A tryptophan in one of the helices of a putative ATPase from Glycomyces was the landmark of this binding site. Around it lay a patch of phenylalanine, methionine and threonine side chains, with charged residues nearby. The binder was a 64-residue minibinder of three helices.

Target sequence: MRRYILTGAPGAGKTTTARRLAAAGHTVITEAATDLITASQAAGVDAPWDDPALTDQIAALQRERQHRADALPGPVQFFDRSPVCTLAMARFTGHEPGPVLLAELDRITTERIYQTTVLLFDLLDAITPTNVRRVTLDEARAFEHVHLDAYAEYGFRIERLPPLPVAARAALAERLAS

Starting binder: MTAEDRANLAKGMEVVKRVVAKAPKDKAGYEKIAQDIVHMDLFFDNITFEIYEELMAYLDEAFS

Here is the predicted structure of the unmutated complex.
């Protein structure tokens, strides 16, 4: 099984491209953090990222989804974010990584679960900035730097997908995973 | 705006409305909620630019 991580800052078009890959018949494992944060907010926890336990919960769900994915088609699978992204989130929010997250990071490295090449969706620069949008772009760039540092620390190599139309990005991702 | 985008906006807006209702109406309260909206934008894979702008516009109006 060849398992490729998809990553990128918000606004980079990763989710739209991941959906295109799924619509083309590829196995795409959905992003765990959005599901957990959404469920927590629906249960009345307005800012789940303030809880240092959040990233261990995300890591546990990422491990579960990766194990369940072994029953899904291959030989190529795409994973929408990874435990390394969860480490980046912990660091960005000023939290120490918990024992579940650290164990999952060790597992994916020791067992070589994911391909060394990580597909990074470059930030889309075509949007005209406003004062509000400019602040979001600066925060997205800061978050991207934390991601790049975390991936380098764990021995991954970044392959950047340039800002392209969704169909072209999906085709490039397919070619890079071939 | 798609139907999916409207549903995602509605979910985000319910959260923002709750935190605005509880927050101190001062600079610190504004800054915490603005940061929470940025975190939603960064951590969710379904927040569009239009959704982010609507959430911030609500915050700005509530603190005007």
């Amino acid at each position: 099984m060849r398992r490729y991580i998809l990553t990128g800052a918000p606004g980079a078009g990763k989710t739209t491209t991941a959906r295109r890959l799924a619509a083309a018949g590829h196995t795409v494992i959905t992003e765990a953090a959005t599901d957990l944060i959404t469920a927590s907010q629906a249960a009345g926890v307005d800012a789940p990222w303030d809880d240092p336990a959040l990233t261990d919960q995300i890591a546990a769900l990422q491990r579960e989804r990766q194990h369940r994915a072994d029953a899904l088609p291959g030989p190529v699978q795409f994973f929408d974010r990874s435990p390394v992204c969860t480490l980046a989130m912990a660091r960005f929010t000023g939290h120490e990584p918990g024992p579940v997250l650290l164990a999952e990071l060790d597992r994916i490295t020791t067992e070589r679960i994911y391909q060394t090449t990580v597909l990074l969706f470059d930030l889309l620069d075509a949007i005209t900035p406003t004062n509000v949008r400019r602040v979001t772009l600066d925060e997205a760039r800061a978050f991207e730097h934390v991601h790049l540092d975390a991936y380098a620390e764990y021995g991954f190599r970044i392959e950047r997908l340039p800002p392209l139309p969704v169909a072209a990005r999906a085709a490039l991702a397919e070619r890079l995973a071939s | 705006m798609t139907a999916e985008d409207r549903a995602n906006l509605a979910k985000g807006m319910e959260v923002v409305k709750r935190v605005v209702a509880k927050a101190p109406k001062d600079k610190a309260g504004y800054e915490k909620i603005a940061q929470d909206i940025v975190h939603m934008d960064l951590f969710f894979d379904n927040i569009t630019f239009e959704i982010y702008e609507e959430l911030m516009a609500y915050l700005d109006e509530a603190f005007s």

Every structure here was computed, and each verdict on binding came from assessing a predicted interface, with nothing measured.

At the start, the binder's first helix lay against target Q41 and D46. Its second helix met the tryptophan, target W49, and the patch around target F92 and F143. The following loop ran past target T34, and the third helix reached target V132, R133 and T136. Each variant was made from the best design so far, called the parent, and compared with it.

The first variant combined E4N and L42Q, and the predicted effect on binding was unfavorable. In the first helix, binder E4 had formed a salt bridge with target R19, which asparagine only grazed. In the second, binder L42 had rested on target F92, E139 and A140, whereas glutamine met P10, A140 and F143. The lost charge pair or the polar amide in hydrophobic surroundings could have been responsible.

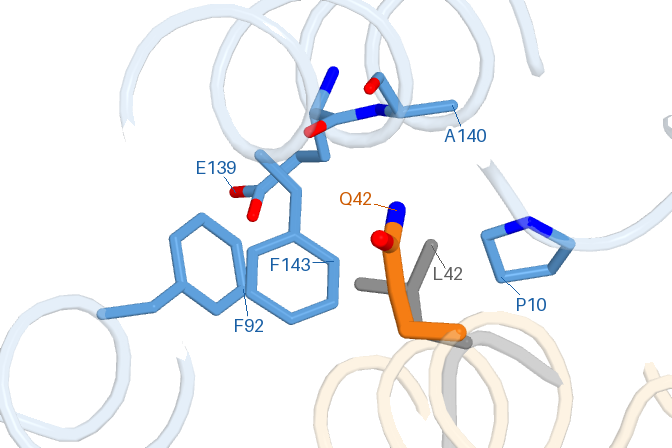
L42Q near target P10, F92, E139, A140 and F143, with the old side chain gray, the new one orange and target residues blue. Throughout, dashed lines are the polar contacts of just the one model drawn; the description keeps to bonds found in a majority of the models.

With D41V and L42Y, both in the second helix, modelled affinity fell sharply. Binder D41 had only brushed target P10 and T136, while L42 had sat against the hydrophobic patch. The variant could not be placed on the target with confidence, so there were no new contacts to read, and neither replacement could be singled out.

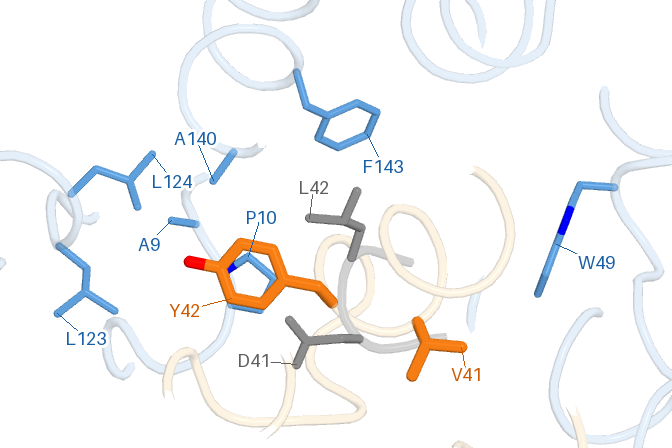
D41V and L42Y with target residues including P10, W49, A140 and F143.

When L42I and D45E were present, the binder's hold was predicted to loosen. Isoleucine kept target F92 and E139 and traded A140 for P10 and F143. In the binder's loop, the longer glutamate formed salt bridges with target K14 and R81 but lost the hydrogen bonds D45 had made to target T34. That loss, or isoleucine's different branching, may have outweighed the new charge pairs.

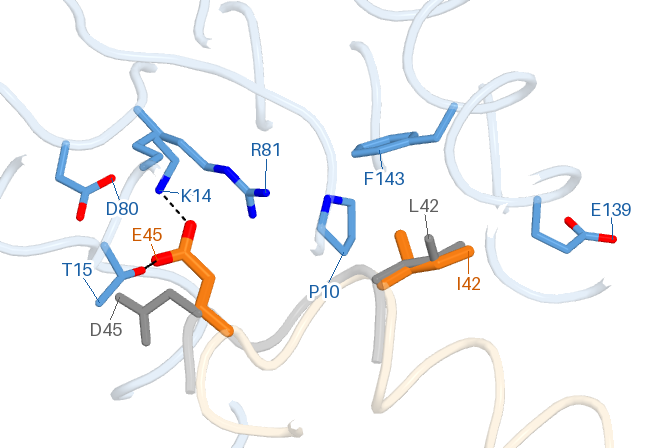
L42I and D45E with target P10, K14, T15, D80, R81, E139 and F143.

Predicted binding with V38L and H39F improved. In the second helix, leucine leaned on target E139 as valine had. Binder H39 had touched and hydrogen-bonded to target W49; phenylalanine gave up the bond but spanned target W49, F92 and T93. Binder D45 also gained salt bridges to target K14 and R81. Broader nonpolar contact was a plausible cause, although neither replacement was tested alone. This variant became the parent.

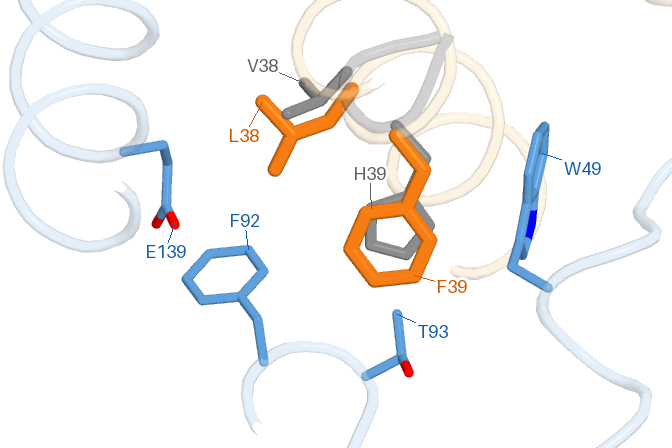
V38L and H39F with target W49, F92, T93 and E139.

Q35R rendered the binder much less potent at binding in the model. Binder Q35, in the second helix, had made no consistent contact, but arginine brought a positive charge close to target R133. The binder shifted, and its V15 and R18 lost their close contact with target D46. Repulsion between the arginines may have driven the move.

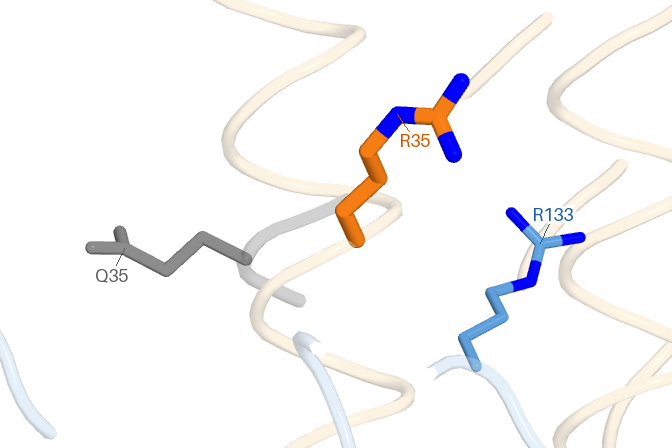
Q35R near target R133, with the old binder laid onto the new pose.

For F63Y, the prediction was essentially no effect. Neither ring, at the end of the binder's third helix, made lasting contact with the target, so the added hydroxyl had no evident partner. The parent was retained.

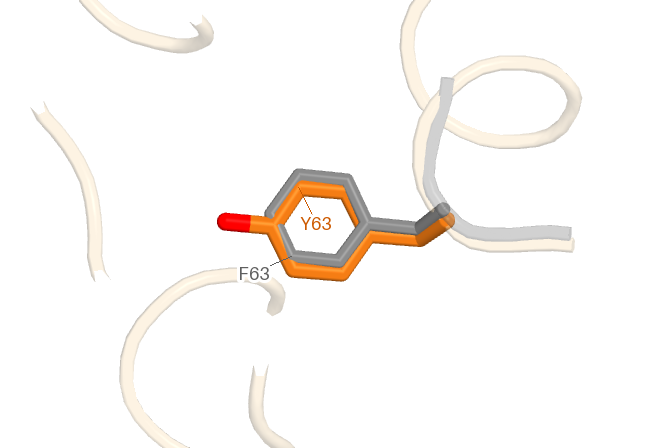
F63Y, with no target residue close enough to be drawn.

The binder was next modified by F43L, and its computed affinity dropped steeply. Binder F43, at the end of the second helix, had nestled among target I37, W49, M89, T93 and F143. Of these, leucine kept only F143, turning to P10 and F92 as the binder moved and first-helix contacts were lost. The smaller side chain probably could not fill the space the ring had occupied.

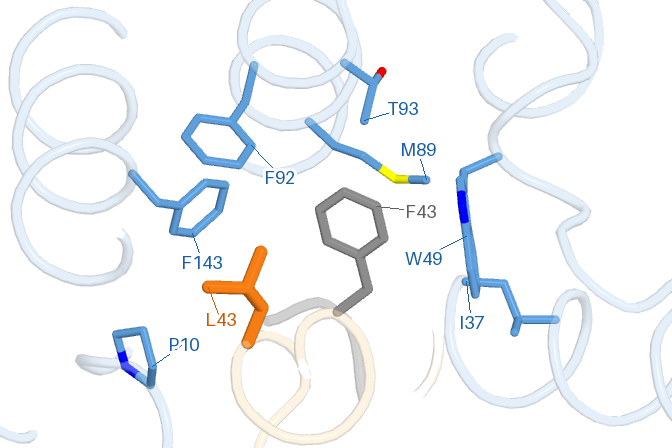
F43L with target P10, I37, W49, M89, F92, T93 and F143.

Given L42Y alone, the binder's hold was expected to loosen greatly. In the parent, binder L42 fitted among target P10, F92, A140 and F143; with tyrosine, no reliable placement emerged. A large ring with a polar tip was probably too much for that space. This replacement could by itself have accounted for the earlier result with D41V and L42Y.

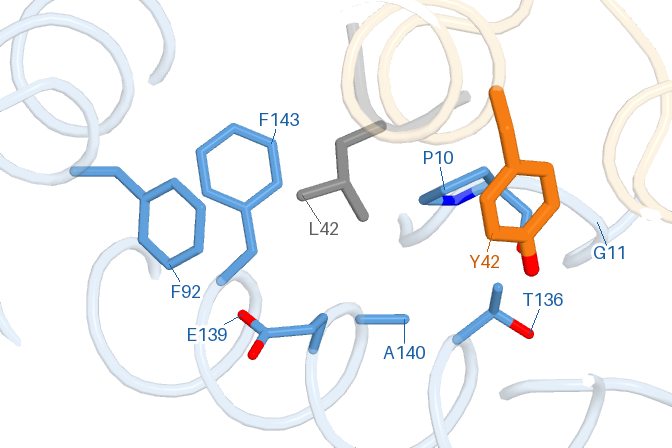
L42Y near target P10, F92, A140 and F143, with the variant laid onto the parent's pose.

Modelled binding with M40F worsened. Both methionine and phenylalanine lay against target W49 from the second helix. Elsewhere, binder F44 lost touch with target Q41, while binder Y52 gained a hydrogen bond to target T136. The rigid ring may have crowded its neighbors, but the contacts gave no clear explanation.

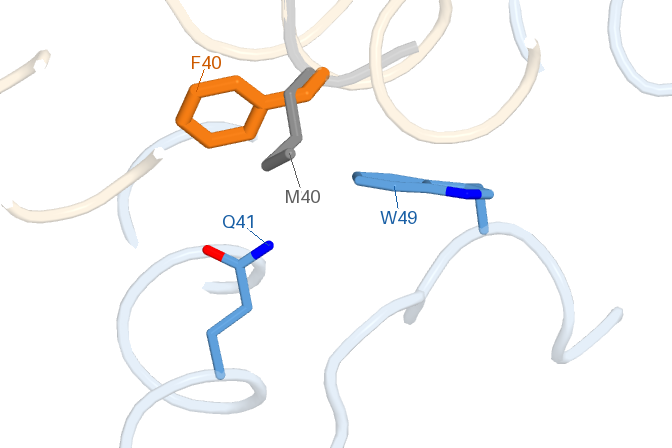
M40F with target Q41 and W49.

V19M made the binder more potent at binding, by prediction. Valine and methionine both touched target D46 from the first helix. Farther off, binder F44 gained target T38, and binder F49 exchanged target R133 for P10 and T136. The longer, flexible side chain may have let the binder settle differently, though its own contact did not explain the gain. V19M was carried forward.

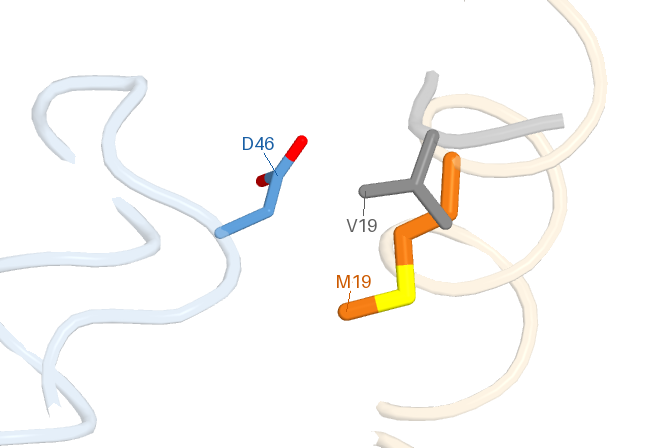
V19M beside target D46.

F49D had little or no predicted effect. Binder F49, in the third helix, had covered a largely nonpolar stretch including target P10, L124, V132 and L137. Aspartate abandoned it for a salt bridge with target R133, while binder E53 lost its own bridge to that arginine. The gains and losses may have roughly cancelled, and the parent stayed.

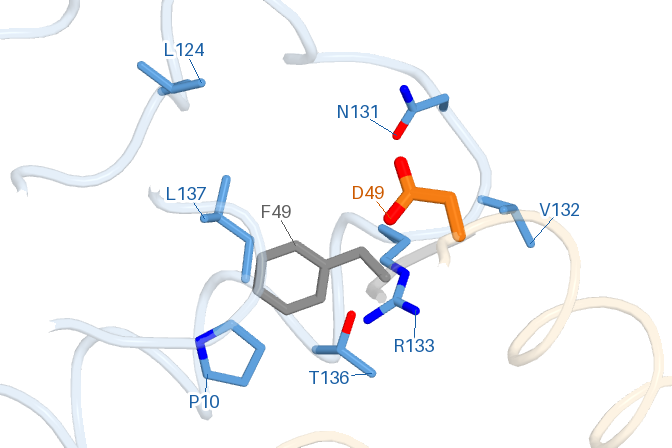
F49D with target P10, L124, V132, R133, T136 and L137.

Under D41Y, computed affinity fell a long way. Binder D41 had rested against target P10, whereas tyrosine made only a glancing contact with target Q41. The binder was displaced, and its V15 and R18 lost their contacts with that same glutamine. A bulky ring apparently did not fit where the short aspartate had sat.

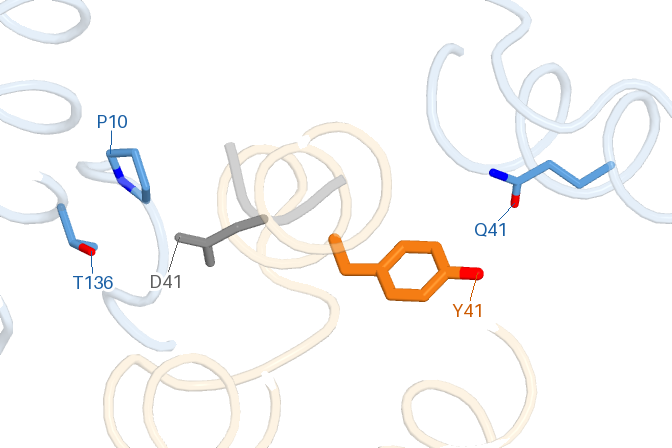
D41Y with target P10, Q41 and T136.

With F44M in place, the binder's hold was predicted to tighten. This loop phenylalanine had touched target T34, I37, T38 and Q41, and methionine kept only I37 and Q41. Next door, binder F43 gained target F92 and lost a backbone hydrogen bond to target R81. Perhaps the flexible chain let F43 seat better, since a shorter list of contacts need not mean a poorer fit. This variant became the parent.

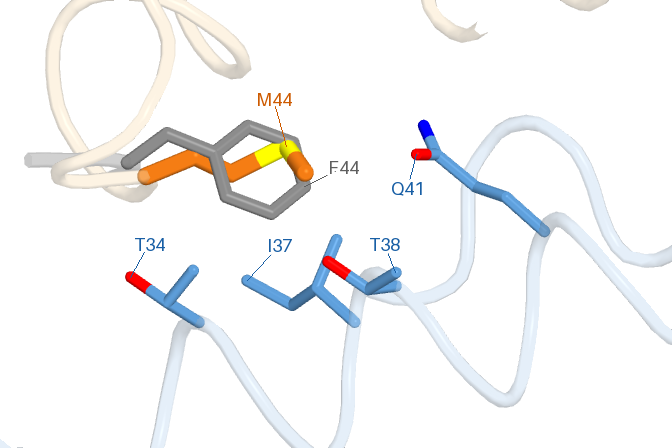
F44M with target T34, I37, T38 and Q41.

Predicted binding with D45N and N46Q worsened drastically. Binder D45 had formed salt bridges with target K14 and R81, despite the nearby acids E31 and D80, and binder N46 had lain against target T34. The variant yielded no trustworthy bound structure. Removing the loop's negative charge was a likely cause, but the longer side chain at position 46 could also have contributed.

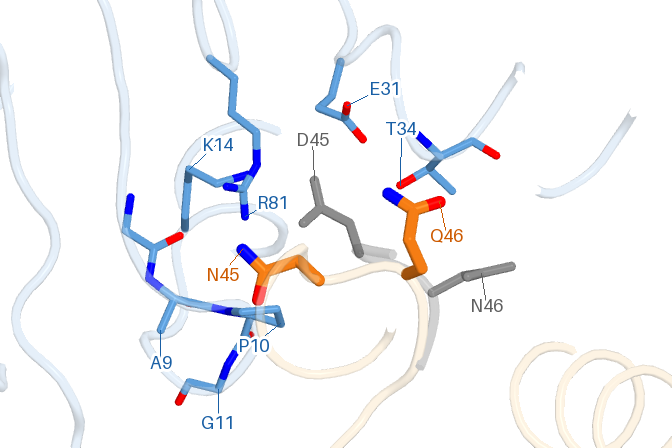
D45N and N46Q near target K14, E31, T34 and R81, with the variant laid onto the parent's pose.

E4Q left the binder neither more nor less potent at binding in the model. Glutamine lost the salt bridge from binder E4 to target R19, suggesting that this pair contributed little. In hindsight, that made L42Q the likelier source of the first variant's decline. The parent was unchanged.

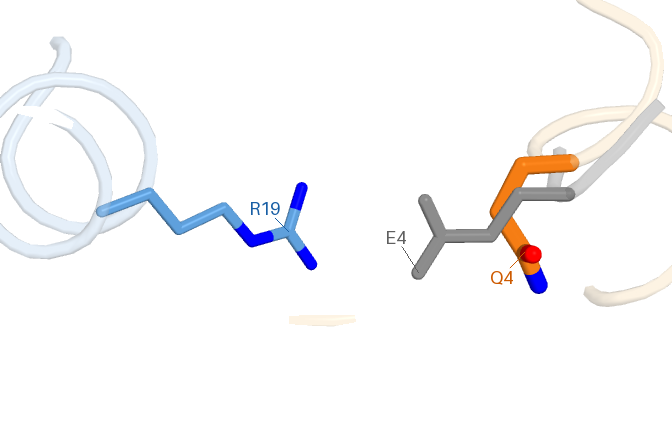
E4Q near target R19.

Together, D36E and F49Y were predicted to be unfavorable. In the second helix, glutamate kept the hydrogen bond to target W49 but lost aspartate's snug contact with it, and binder K32 lost its salt bridge to target D50. Tyrosine kept target I127 and left R133 and T136, hydrogen-bonding to the target backbone at N131 and V132. These new bonds apparently did not make up for the losses, though the two replacements could not be separated.

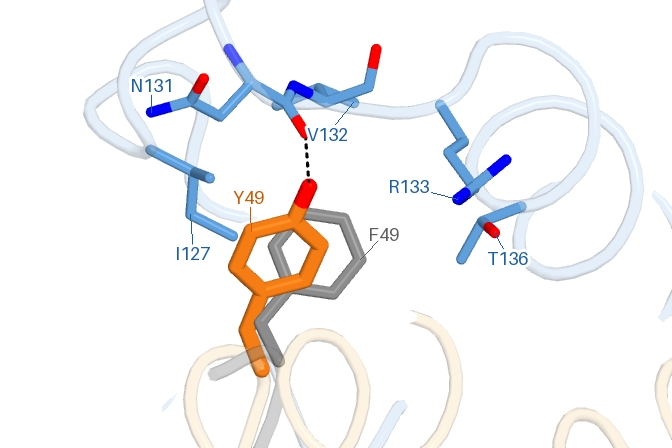
F49Y with target I127, N131, V132, R133 and T136.

Through F39Y and Y52H, expected affinity held steady. Tyrosine at binder position 39 covered target W49, F92 and T93 just as phenylalanine had. In the third helix, histidine still touched target T136 but lost Y52's hydrogen bond to it and the contact with target V132. Either both replacements were tolerated or their effects offset each other, and the parent was kept.

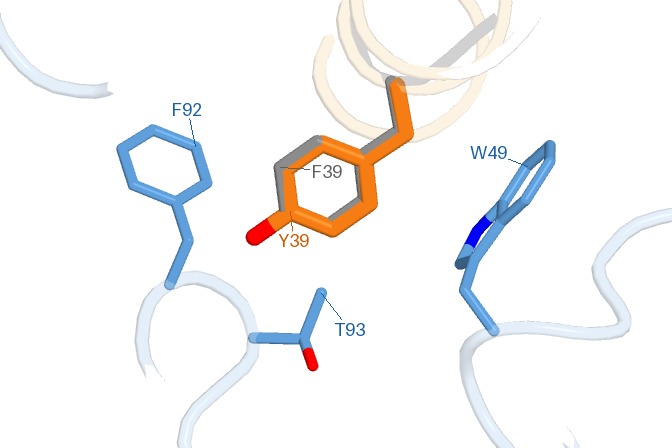
F39Y with target W49, F92 and T93.

The best design carried V19M, V38L, H39F and F44M. It was predicted to bind far better than the starting design, with a confidently modelled interface.

Final binder: MTAEDRANLAKGMEVVKRMVAKAPKDKAGYEKIAQDILFMDLFMDNITFEIYEELMAYLDEAFS

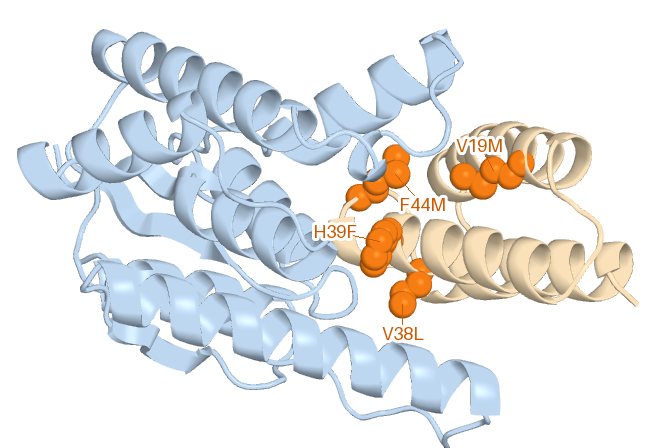
The whole final complex, with the target pale blue, the binder pale orange and side chains that differ from the start as orange spheres.

Overall, the predictions favored a hydrophobic second helix against target W49, M89, F92, T93 and F143. That meant phenylalanine at binder position 43, leucine at 42, and phenylalanine or tyrosine at 39, accompanied by leucine at 38. Methionine was preferred to phenylalanine at binder positions 40 and 44, and to valine at 19. Aspartate at binder position 45, facing target K14 and R81, appeared worth keeping, as did D36 beside target W49, although both were changed only in pairs. Binder R18 and K22 kept their salt bridges to target D46 but were never varied.

Binder positions 4 and 63 tolerated single replacements, and 49 accepted aspartate. The predictions argued most strongly against tyrosine at binder position 41 or 42, shrinking F43 to leucine, arginine at 35 near target R133, and the paired loop change that removed the charge of D45.